Antibody mutations against sugar fermentation stimulation protein B

Target, sugar fermentation stimulation protein B: MKNQFVDWHSADIIAALRKKGTSLAAVSRSAGLSSSTLANALSRPWPKGERLIAEALGIDPWVIWPSRYHDPVTHEFIDRRRSIRQR

Starting antibody Fv: VH: QVQLVQSGAEVKKPGASVKVSCKASGYDFDEFNLHWVRQAPGQGLEWMGRISTLTGKAKYAPRLQDRVTMTRDTSTSTVYMELSSLRSEDTAVYYCARLDSYYPSSKYAQDYWGQGTTVTVSS VL: DVVMTQSPLSLPVTLGQPASISCKSSQSLLYYGLYDRLNWFQQRPGQSPRRLIYKASDRASGVPDRFSGSGSGTDFTLKISRVEAEDVGVYYCMQEVQLPHTFGQGTRLEIK

A model of the two together, with the target as the first chain:
Amino acid sequence: MKNQFVDWHSADIIAALRKKGTSLAAVSRSAGLSSSTLANALSRPWPKGERLIAEALGIDPWVIWPSRYHDPVTHEFIDRRRSIRQR
Amino acid sequence: QVQLVQSGAEVKKPGASVKVSCKASGYDFDEFNLHWVRQAPGQGLEWMGRISTLTGKAKYAPRLQDRVTMTRDTSTSTVYMELSSLRSEDTAVYYCARLDSYYPSSKYAQDYWGQGTTVTVSS
Amino acid sequence: DVVMTQSPLSLPVTLGQPASISCKSSQSLLYYGLYDRLNWFQQRPGQSPRRLIYKASDRASGVPDRFSGSGSGTDFTLKISRVEAEDVGVYYCMQEVQLPHTFGQGTRLEIK
Repeated sequence: MKNQFVDWHSADIIAALRKKGTSLAAVSRSAGLSSSTLANALSRPWPKGERLIAEALGIDPWVIWPSRYHDPVTHEFIDRRRSIRQR
Repeated sequence: QVQLVQSGAEVKKPGASVKVSCKASGYDFDEFNLHWVRQAPGQGLEWMGRISTLTGKAKYAPRLQDRVTMTRDTSTSTVYMELSSLRSEDTAVYYCARLDSYYPSSKYAQDYWGQGTTVTVSS
Repeated sequence: DVVMTQSPLSLPVTLGQPASISCKSSQSLLYYGLYDRLNWFQQRPGQSPRRLIYKASDRASGVPDRFSGSGSGTDFTLKISRVEAEDVGVYYCMQEVQLPHTFGQGTRLEIK
């Protein structure tokens, strides 16, 4: 309705990494993943992959993907690292 | 339960180096940054830096950055803080802490502190 | 660096009376339009610090409701509605908006 959390477009994320002198593939390899693995964070929620990208950019993941970290109606913060853990 | 257990007290002479360890347990080590905070006797808290346990990259307080090195060992879930060219004003209690600077608003983002390591620098 | 200024630095309080601590920052702590990244920590004598308040006004888990935080932007306040003996210690505000993270000088609360 009136509530919008506007995630960065994937092209803007890629461009921001390039401005930092790196790339999605390079960040993926630095983390011990295949060159293509980190791209999964662009298409679906993956807290560790999101943290890797965010750290390379020097900002928090919820700045890049607010929709993944906030309730779309209440705007309440959701800790995605812990929201799926079960005991 | 989450625990951060630090190495024991150190006595050093000026000009030496000290390396303090902080062993984490009770959580997935690579999910949270670890911070170092020190406190000189009778003084306030001073943030020294943080290390990403995920990537091993660290960020330091500018006034310390030429003397401090932070590293981690994922196989032992341990972070280290090394401070070189010690001076008497480096006498302090050194804390490691999981402060969750990424997600401070979650009920799972509880802060955890080590017990502190006293470093005394005297001639 | 963001300078955090606390007042008072020494706060003697009678048991059961309210206490109020001010923290002012040299620049806004509002983070990307989302919330103020201002924390309050308590350090009891001989202990490690612990977080009382995050996001300027949210109590950390296990913190009694007599502790409350308020304020926004550059001006923040920690209040204790009724001081108890266990509240003796030093209270620090801390900003997490930018590196380096910085603490206020601390406010020593004493029972008198």

The starting antibody covers a helical stretch of the target bearing Lys48, Arg51, Leu52 and Glu55, a hydrophobic patch of Trp62, Val63 and Phe77 beside Asp60, and a basic loop carrying Arg81 and Arg82. All structures and binding effects here are computed predictions, and none is measured.

Antibody residues are marked VH or VL, and unmarked residues belong to the target. Numbering is sequential along each chain. Each design is made from the parent, meaning the best design so far.

VH Leu54 lies against Lys48, Arg51 and Leu52, and VH Tyr102 against Trp62. Does changing VH leucine 54 to phenylalanine and VH tyrosine 102 to histidine strengthen, weaken or preserve binding?

Prediction: It roughly preserves it, and the parent stays. Phenylalanine meets the same neighbours, while histidine keeps Trp62 and hydrogen-bonds to Asp60. Hydrogen bonds lost elsewhere to Arg51 may offset that gain.

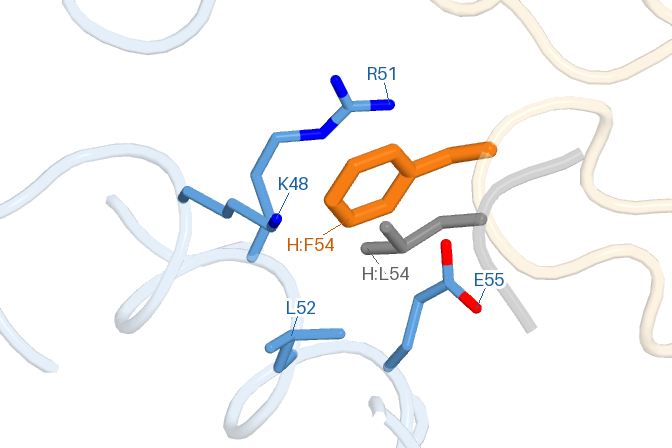
VH leucine 54 to phenylalanine, with the old side chain gray, the new one orange, and target Lys48, Arg51, Leu52 and Glu55 blue. The close-ups each come from a single predicted structure, whose polar contacts are dashed; the text goes by what most predictions agree on, which may be fewer bonds.

VH Glu31 forms a salt bridge with Arg82, and VL Tyr35 grazes Trp62. How does a design with VH glutamate 31 to serine and VL tyrosine 35 to methionine compare with the parent?

Prediction: It matches the parent closely and is not kept. Serine loses the salt bridge but bonds to the Arg81 backbone. The methionine and VL Leu34 settle against Trp62, possibly compensating.

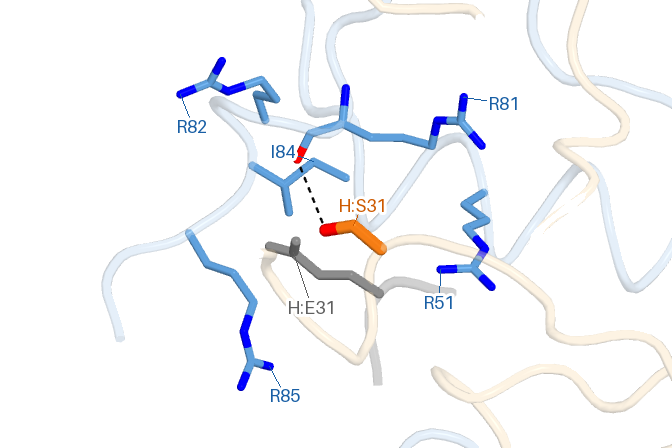
VH glutamate 31 to serine, with Arg51, Arg81 and Arg82.

VH Leu54 rests on the helix around Arg51, and VH Tyr103 touches Trp62 and Phe77. Is binding gained or reduced with VH leucine 54 to glycine and VH tyrosine 103 to serine?

Prediction: Greatly reduced. No reliable bound structure emerges, so new contacts cannot be read. Stripping hydrophobic bulk from separate parts of the interface is a plausible cause.

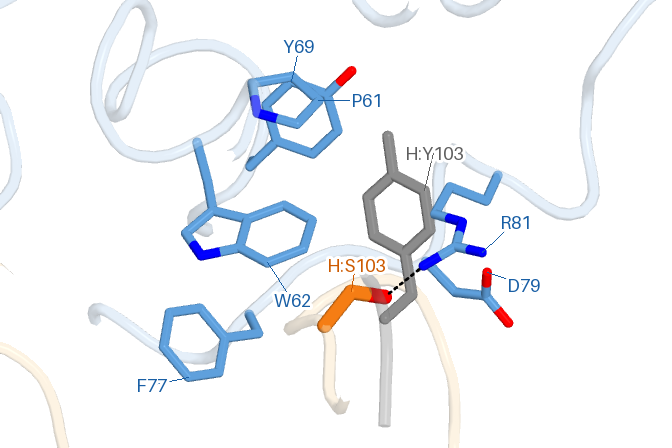
VH tyrosine 103 to serine, with Trp62 and Phe77.

VH Phe32 lies against Arg81 and Arg82, and VH Thr55 hydrogen-bonds to Glu55. Does changing VH phenylalanine 32 to glutamate and VH threonine 55 to histidine strengthen, weaken or preserve binding?

Prediction: It weakens it. Histidine keeps the Glu55 bond and reaches Leu52. The glutamate pairs with Arg82 but also approaches Asp79, so repulsion and the missing ring may outweigh the new salt bridge.

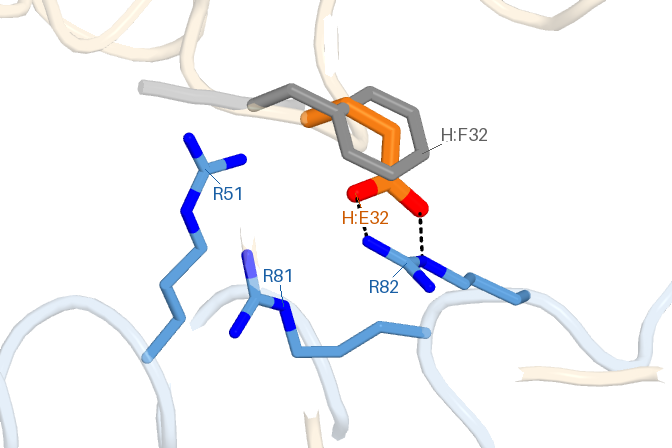
VH phenylalanine 32 to glutamate, with Arg51, Arg81 and Arg82.

VH Ser52 hydrogen-bonds to Glu55, VH Tyr102 touches Trp62, and VH Tyr108 touches Arg82. How does the design fare with VH serine 52 to alanine, VH tyrosine 102 to arginine and VH tyrosine 108 to histidine?

Prediction: It falls short of the parent. Alanine cannot make the hydrogen bond, the arginine brings positive charge near Arg81, and histidine finds no stable partner. A new salt bridge from VH Arg50 to Glu55 apparently does not cover these costs.

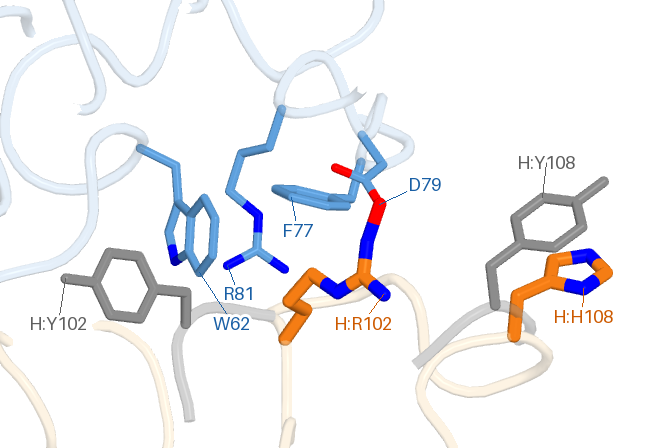
VH tyrosine 102 to arginine and VH tyrosine 108 to histidine, with Trp62 and Arg81, the old antibody overlaid on the new pose.

VH Tyr103 touches Trp62 and Phe77, while VL Leu34 has no lasting contact. Is binding gained or reduced with VH tyrosine 103 to proline and VL leucine 34 to tyrosine?

Prediction: Gained, and this design becomes the parent. Proline keeps contact with Trp62. The new tyrosine lies against Trp62 and Gln4 and bonds to the Gln4 backbone, although hydrogen bonds to Arg51 disappear elsewhere. The ring's longer reach may help, as may a loop stiffened by proline, but their shares cannot be separated.

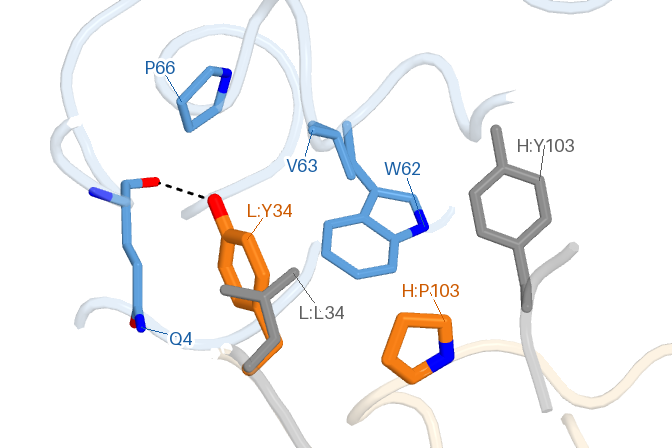
VH tyrosine 103 to proline and VL leucine 34 to tyrosine, with Gln4 and Trp62, the old antibody overlaid on the new pose.

In this parent, VH Tyr102 sits among Trp62, Phe77, Asp79 and Arg81, and VL Gly33 brushes Gln4. Does changing VH tyrosine 102 to phenylalanine and VL glycine 33 to isoleucine strengthen, weaken or preserve binding?

Prediction: It weakens it greatly. Phenylalanine retains Trp62 and makes a backbone hydrogen bond to Arg81, but loses Phe77 and Asp79. Isoleucine reaches Gln4 and Phe5. The missing hydroxyl may have helped seat the ring, or the VL loop may need glycine's flexibility.

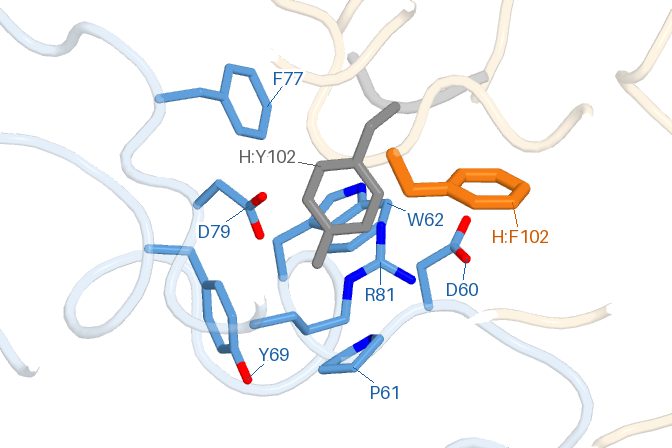
VH tyrosine 102 to phenylalanine, with Trp62, Phe77, Asp79 and Arg81.

VH Asp30 only skims Arg51 and Arg82, while VH Tyr102 occupies the pocket between Trp62 and Arg81. How does a design with VH aspartate 30 to asparagine and VH tyrosine 102 to methionine compare with the parent?

Prediction: It falls far short. The asparagine's backbone bonds to Arg51, but methionine keeps only Trp62, and VH Glu31 loses some contact with Arg82. A flexible chain probably fills this pocket less well than a polar ring.

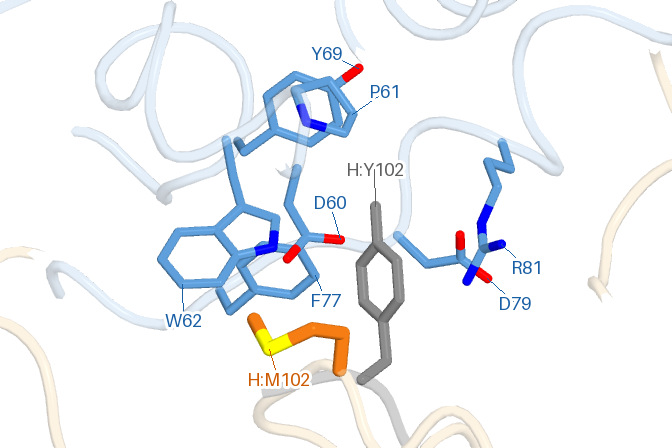
VH tyrosine 102 to methionine, with Trp62, Phe77, Asp79 and Arg81.

VH Glu31 lies along Arg81 and Arg82 and bonds to Arg82 and Ser83. VH Pro103 touches Trp62, and VH Pro104 grazes Phe77. Is binding gained or reduced with VH glutamate 31 to aspartate, VH proline 103 to tyrosine and VH proline 104 to glycine?

Prediction: Reduced. Aspartate forms salt bridges with Arg82 and Arg85 but lets go of Ser83. Tyrosine meets Phe77 instead of Trp62, and glycine stays marginal. The shorter acid or a looser loop could be responsible.

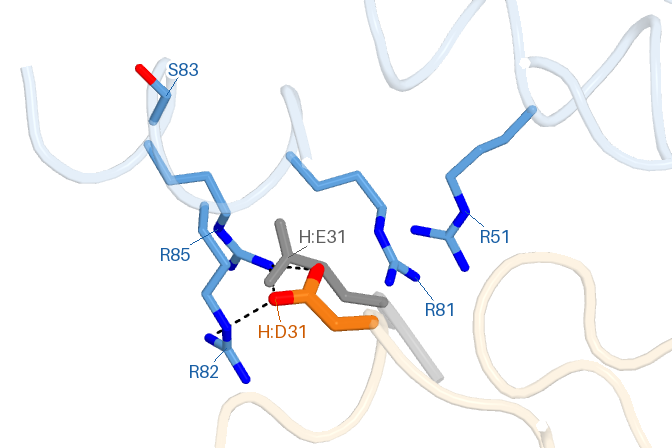
VH glutamate 31 to aspartate, with Arg82, Ser83 and Arg85.

VH Glu31 holds the loop from Arg81 to Ser83, and VH Lys57 just reaches Ser30. Does changing VH glutamate 31 to aspartate and VH lysine 57 to threonine strengthen, weaken or preserve binding?

Prediction: It weakens it. Aspartate again pairs with Arg85 and loses Ser83, while threonine makes no lasting contact. Both aspartate designs carry other mutations, but together they suggest that charge alone cannot reproduce glutamate's fit.

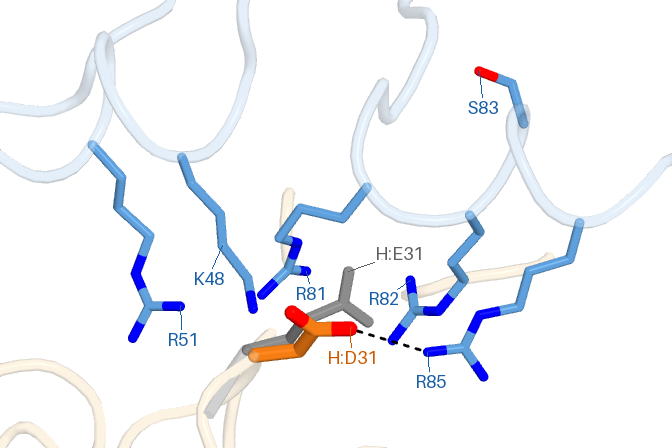
VH glutamate 31 to aspartate, with Arg51, Arg81, Ser83 and Arg85.

VH Tyr108 touches Ile84 and Arg87. VL Tyr31 hydrogen-bonds to the side chain and backbone of Asp60, and VL Tyr32 covers Ile59 and Val63. How does the design fare with VH tyrosine 108 to alanine, VL tyrosine 31 to phenylalanine and VL tyrosine 32 to alanine?

Prediction: It falls far short of the parent. The antibody shifts, and the alanines contribute little or no contact. Phenylalanine touches Trp62 but has no hydroxyl for Asp60. Losing both a polar anchor and hydrophobic cover likely explains the drop.

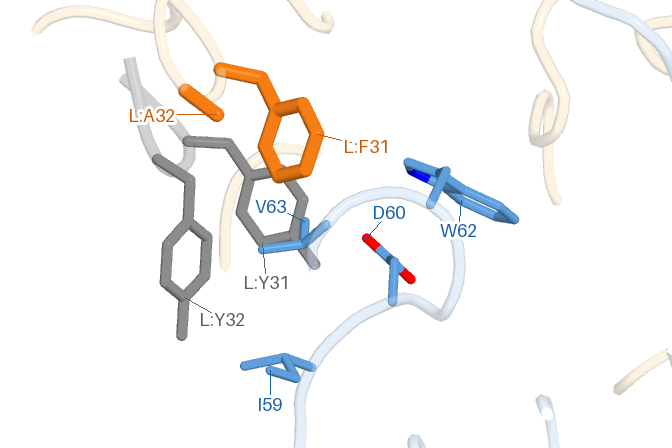
VL tyrosine 31 to phenylalanine and VL tyrosine 32 to alanine, with Ile59, Asp60, Trp62 and Val63.

VH Thr55 touches and hydrogen-bonds to Glu55, and VL Tyr35 now rests on Trp62. Is binding gained or reduced with VH threonine 55 to serine and VL tyrosine 35 to phenylalanine?

Prediction: Gained, and both mutations join the parent. Serine keeps the Glu55 bond and phenylalanine keeps Trp62, so the removed methyl and hydroxyl seem dispensable. The benefit may be indirect, since VH Asn33 now hydrogen-bonds to Arg51 and VH Lys57 to Ser30.

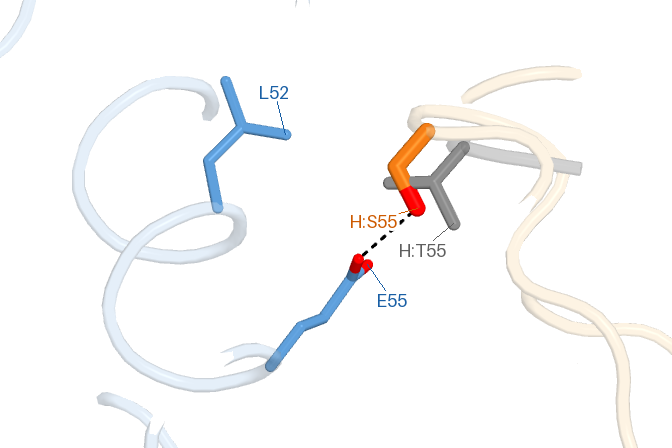
VH threonine 55 to serine, with Leu52 and Glu55.

VH Asp28 now forms a salt bridge with Arg82. VL Tyr34 bonds to the Gln4 backbone and touches Phe5 and Trp62. Does changing VH aspartate 28 to glutamine and VL tyrosine 34 to leucine strengthen, weaken or preserve binding?

Prediction: It weakens it. Neutral glutamine merely brushes Lys48, and leucine retains only Phe5. This fits a useful role for the tyrosine, although the lost salt bridge may also matter.

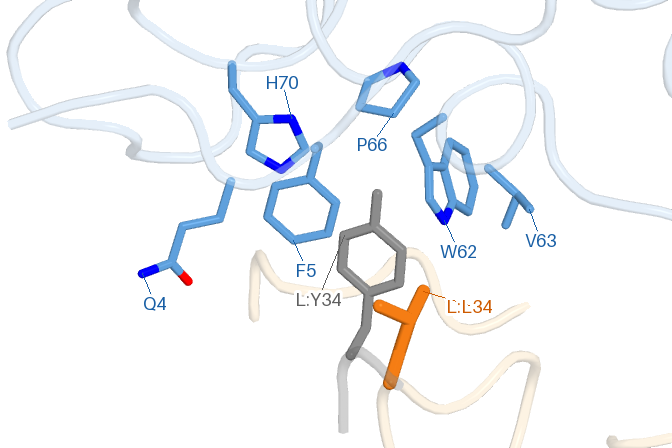
VL tyrosine 34 to leucine, with Gln4, Phe5 and Trp62.

VH Tyr27 grazes Ser83, and the backbone of VL Gly33 hydrogen-bonds to Gln4. How does a design with VH tyrosine 27 to valine and VL glycine 33 to serine compare with the parent?

Prediction: It falls far short. Valine has no stable partner, and serine only skims Met1 and Gln4. VH Asp28 loses its salt bridge, and VH Phe32 loses Arg81 and Ile84. The mutated residues' own contacts hardly explain so large a drop, so altered loop shapes are a possibility.

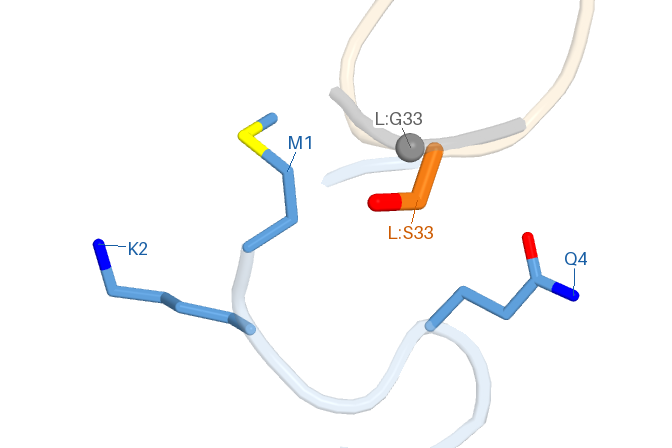
VL glycine 33 to serine, with Met1, Lys2 and Gln4.

In the current parent, VH Tyr102 touches Pro61 and Arg81, VH Pro104 grazes Phe77, and VH Tyr108 has no lasting contact. Is binding gained or reduced with VH tyrosine 102 to tryptophan, VH proline 104 to glycine and VH tyrosine 108 to asparagine?

Prediction: Gained, and this design becomes the parent. Tryptophan hydrogen-bonds to Asp60 and nestles among Pro61, Trp62, Tyr69, Phe77, Asp79 and Arg81. Asparagine touches Asp79 and bonds to Arg82 and, through its backbone, Arg81. Glycine still only grazes Phe77. A fuller pocket and new polar contacts probably both help, though no mutation is tested alone.

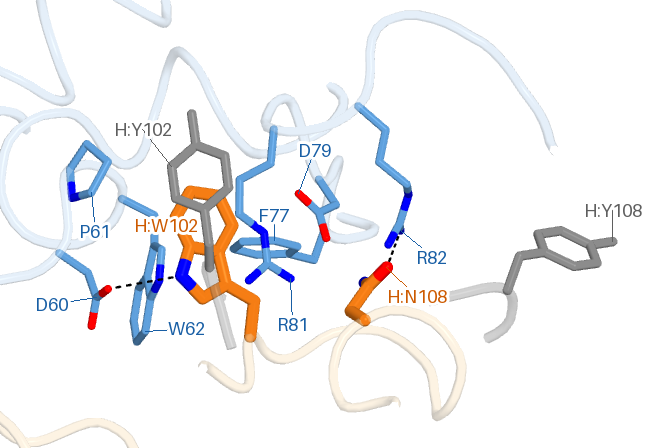
VH tyrosine 102 to tryptophan and VH tyrosine 108 to asparagine, with Asp60, Trp62, Phe77, Arg81 and Arg82.

VL Tyr31 bonds to Asp60 and lies against Trp62 and Val63, while VL Gly33 now lacks a stable partner. Does changing VL tyrosine 31 to alanine and VL glycine 33 to arginine strengthen, weaken or preserve binding?

Prediction: It weakens it greatly. Neither new residue holds onto the target. Losing the tyrosine's ring and hydroxyl is the simplest explanation, though replacing glycine may add to the cost.

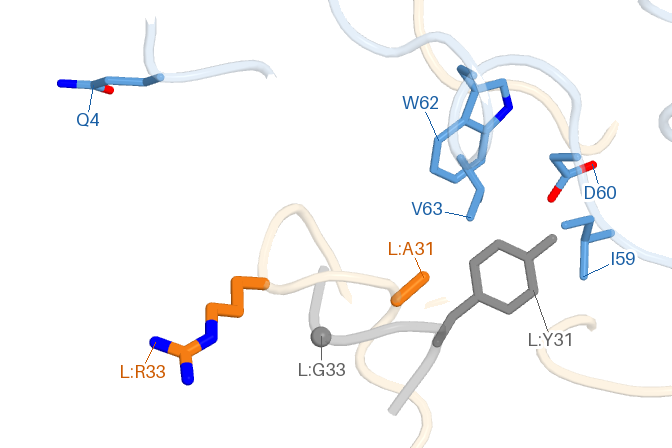
VL tyrosine 31 to alanine and VL glycine 33 to arginine, with Gln4, Asp60, Trp62 and Val63.

VH Phe32 rests on Arg81 and Arg82, VL Tyr31 bonds to Asp60, and VL Tyr32 covers Ile59 and Val63. Is binding gained or reduced with VH phenylalanine 32 to leucine, VL tyrosine 31 to methionine and VL tyrosine 32 to phenylalanine?

Prediction: Greatly reduced. Leucine scarcely reaches Arg51 and Arg81, and methionine keeps only Trp62. The antibody shifts, carrying the new phenylalanine to Phe5, Trp62, His70 and Phe77. These contacts apparently cannot replace the hold on Asp60 and the basic loop.

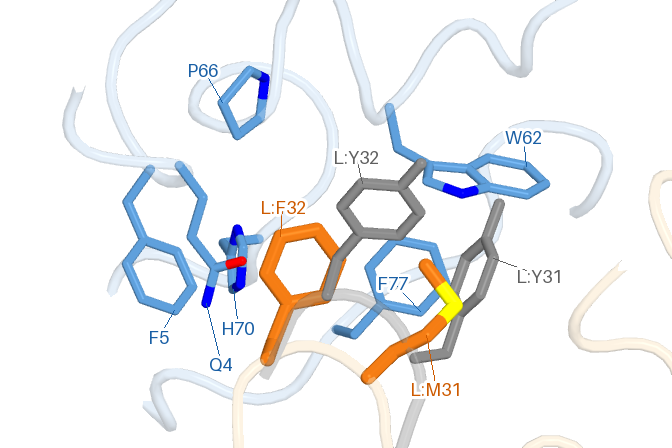
VL tyrosine 31 to methionine and VL tyrosine 32 to phenylalanine, with Phe5, Trp62, His70 and Phe77, the old antibody overlaid on the new pose.

The best design overall carries VH Ser55, Trp102, Pro103, Gly104 and Asn108, together with VL Tyr34 and Phe35. It is predicted to bind far better than the starting antibody, and its interface is modelled with confidence.

Its sequence: VH: QVQLVQSGAEVKKPGASVKVSCKASGYDFDEFNLHWVRQAPGQGLEWMGRISTLSGKAKYAPRLQDRVTMTRDTSTSTVYMELSSLRSEDTAVYYCARLDSWPGSSKNAQDYWGQGTTVTVSS VL: DVVMTQSPLSLPVTLGQPASISCKSSQSLLYYGYFDRLNWFQQRPGQSPRRLIYKASDRASGVPDRFSGSGSGTDFTLKISRVEAEDVGVYYCMQEVQLPHTFGQGTRLEIK

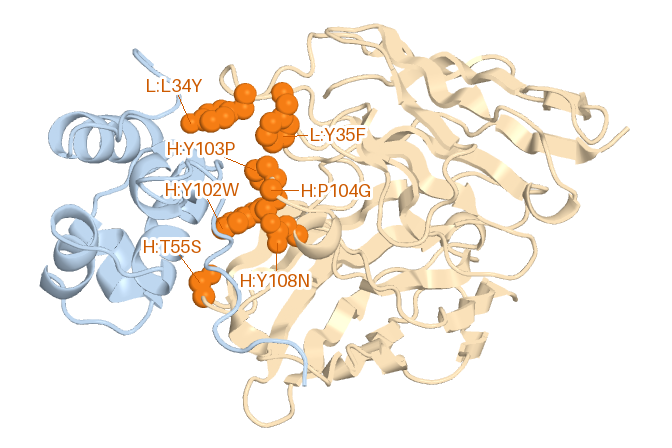
The final complex, with the target pale blue, the antibody pale orange, and side chains that differ from the start as orange spheres.

The predictions favor a binder that surrounds Trp62 with rings and offers hydrogen bonds to Asp60. VH Trp102 and VL Tyr31 do both. VH Pro103, VL Tyr32, VL Tyr34 and VL Phe35 extend the hydrophobic cover, and VL Arg37 pairs with Asp60. Along the helix, they favor small hydroxyl side chains at VH 52 and 55 for Glu55, with hydrophobic bulk at VH 54. At the basic loop, the favored set is VH Glu31, VH Phe32 and VH Asn108, which combine hydrogen bonds with close packing.

Because the mutations come in groups, individual blame remains an inference. Still, the predictions argue against replacing VL Tyr31 or VL Gly33, shortening VH Glu31 to aspartate, removing the ring at VH 32, or giving VH 102 a side chain that is not both aromatic and able to hydrogen-bond. Added charges also call for care near Asp79 and Arg81, where a side chain that attracts one neighbour can repel another.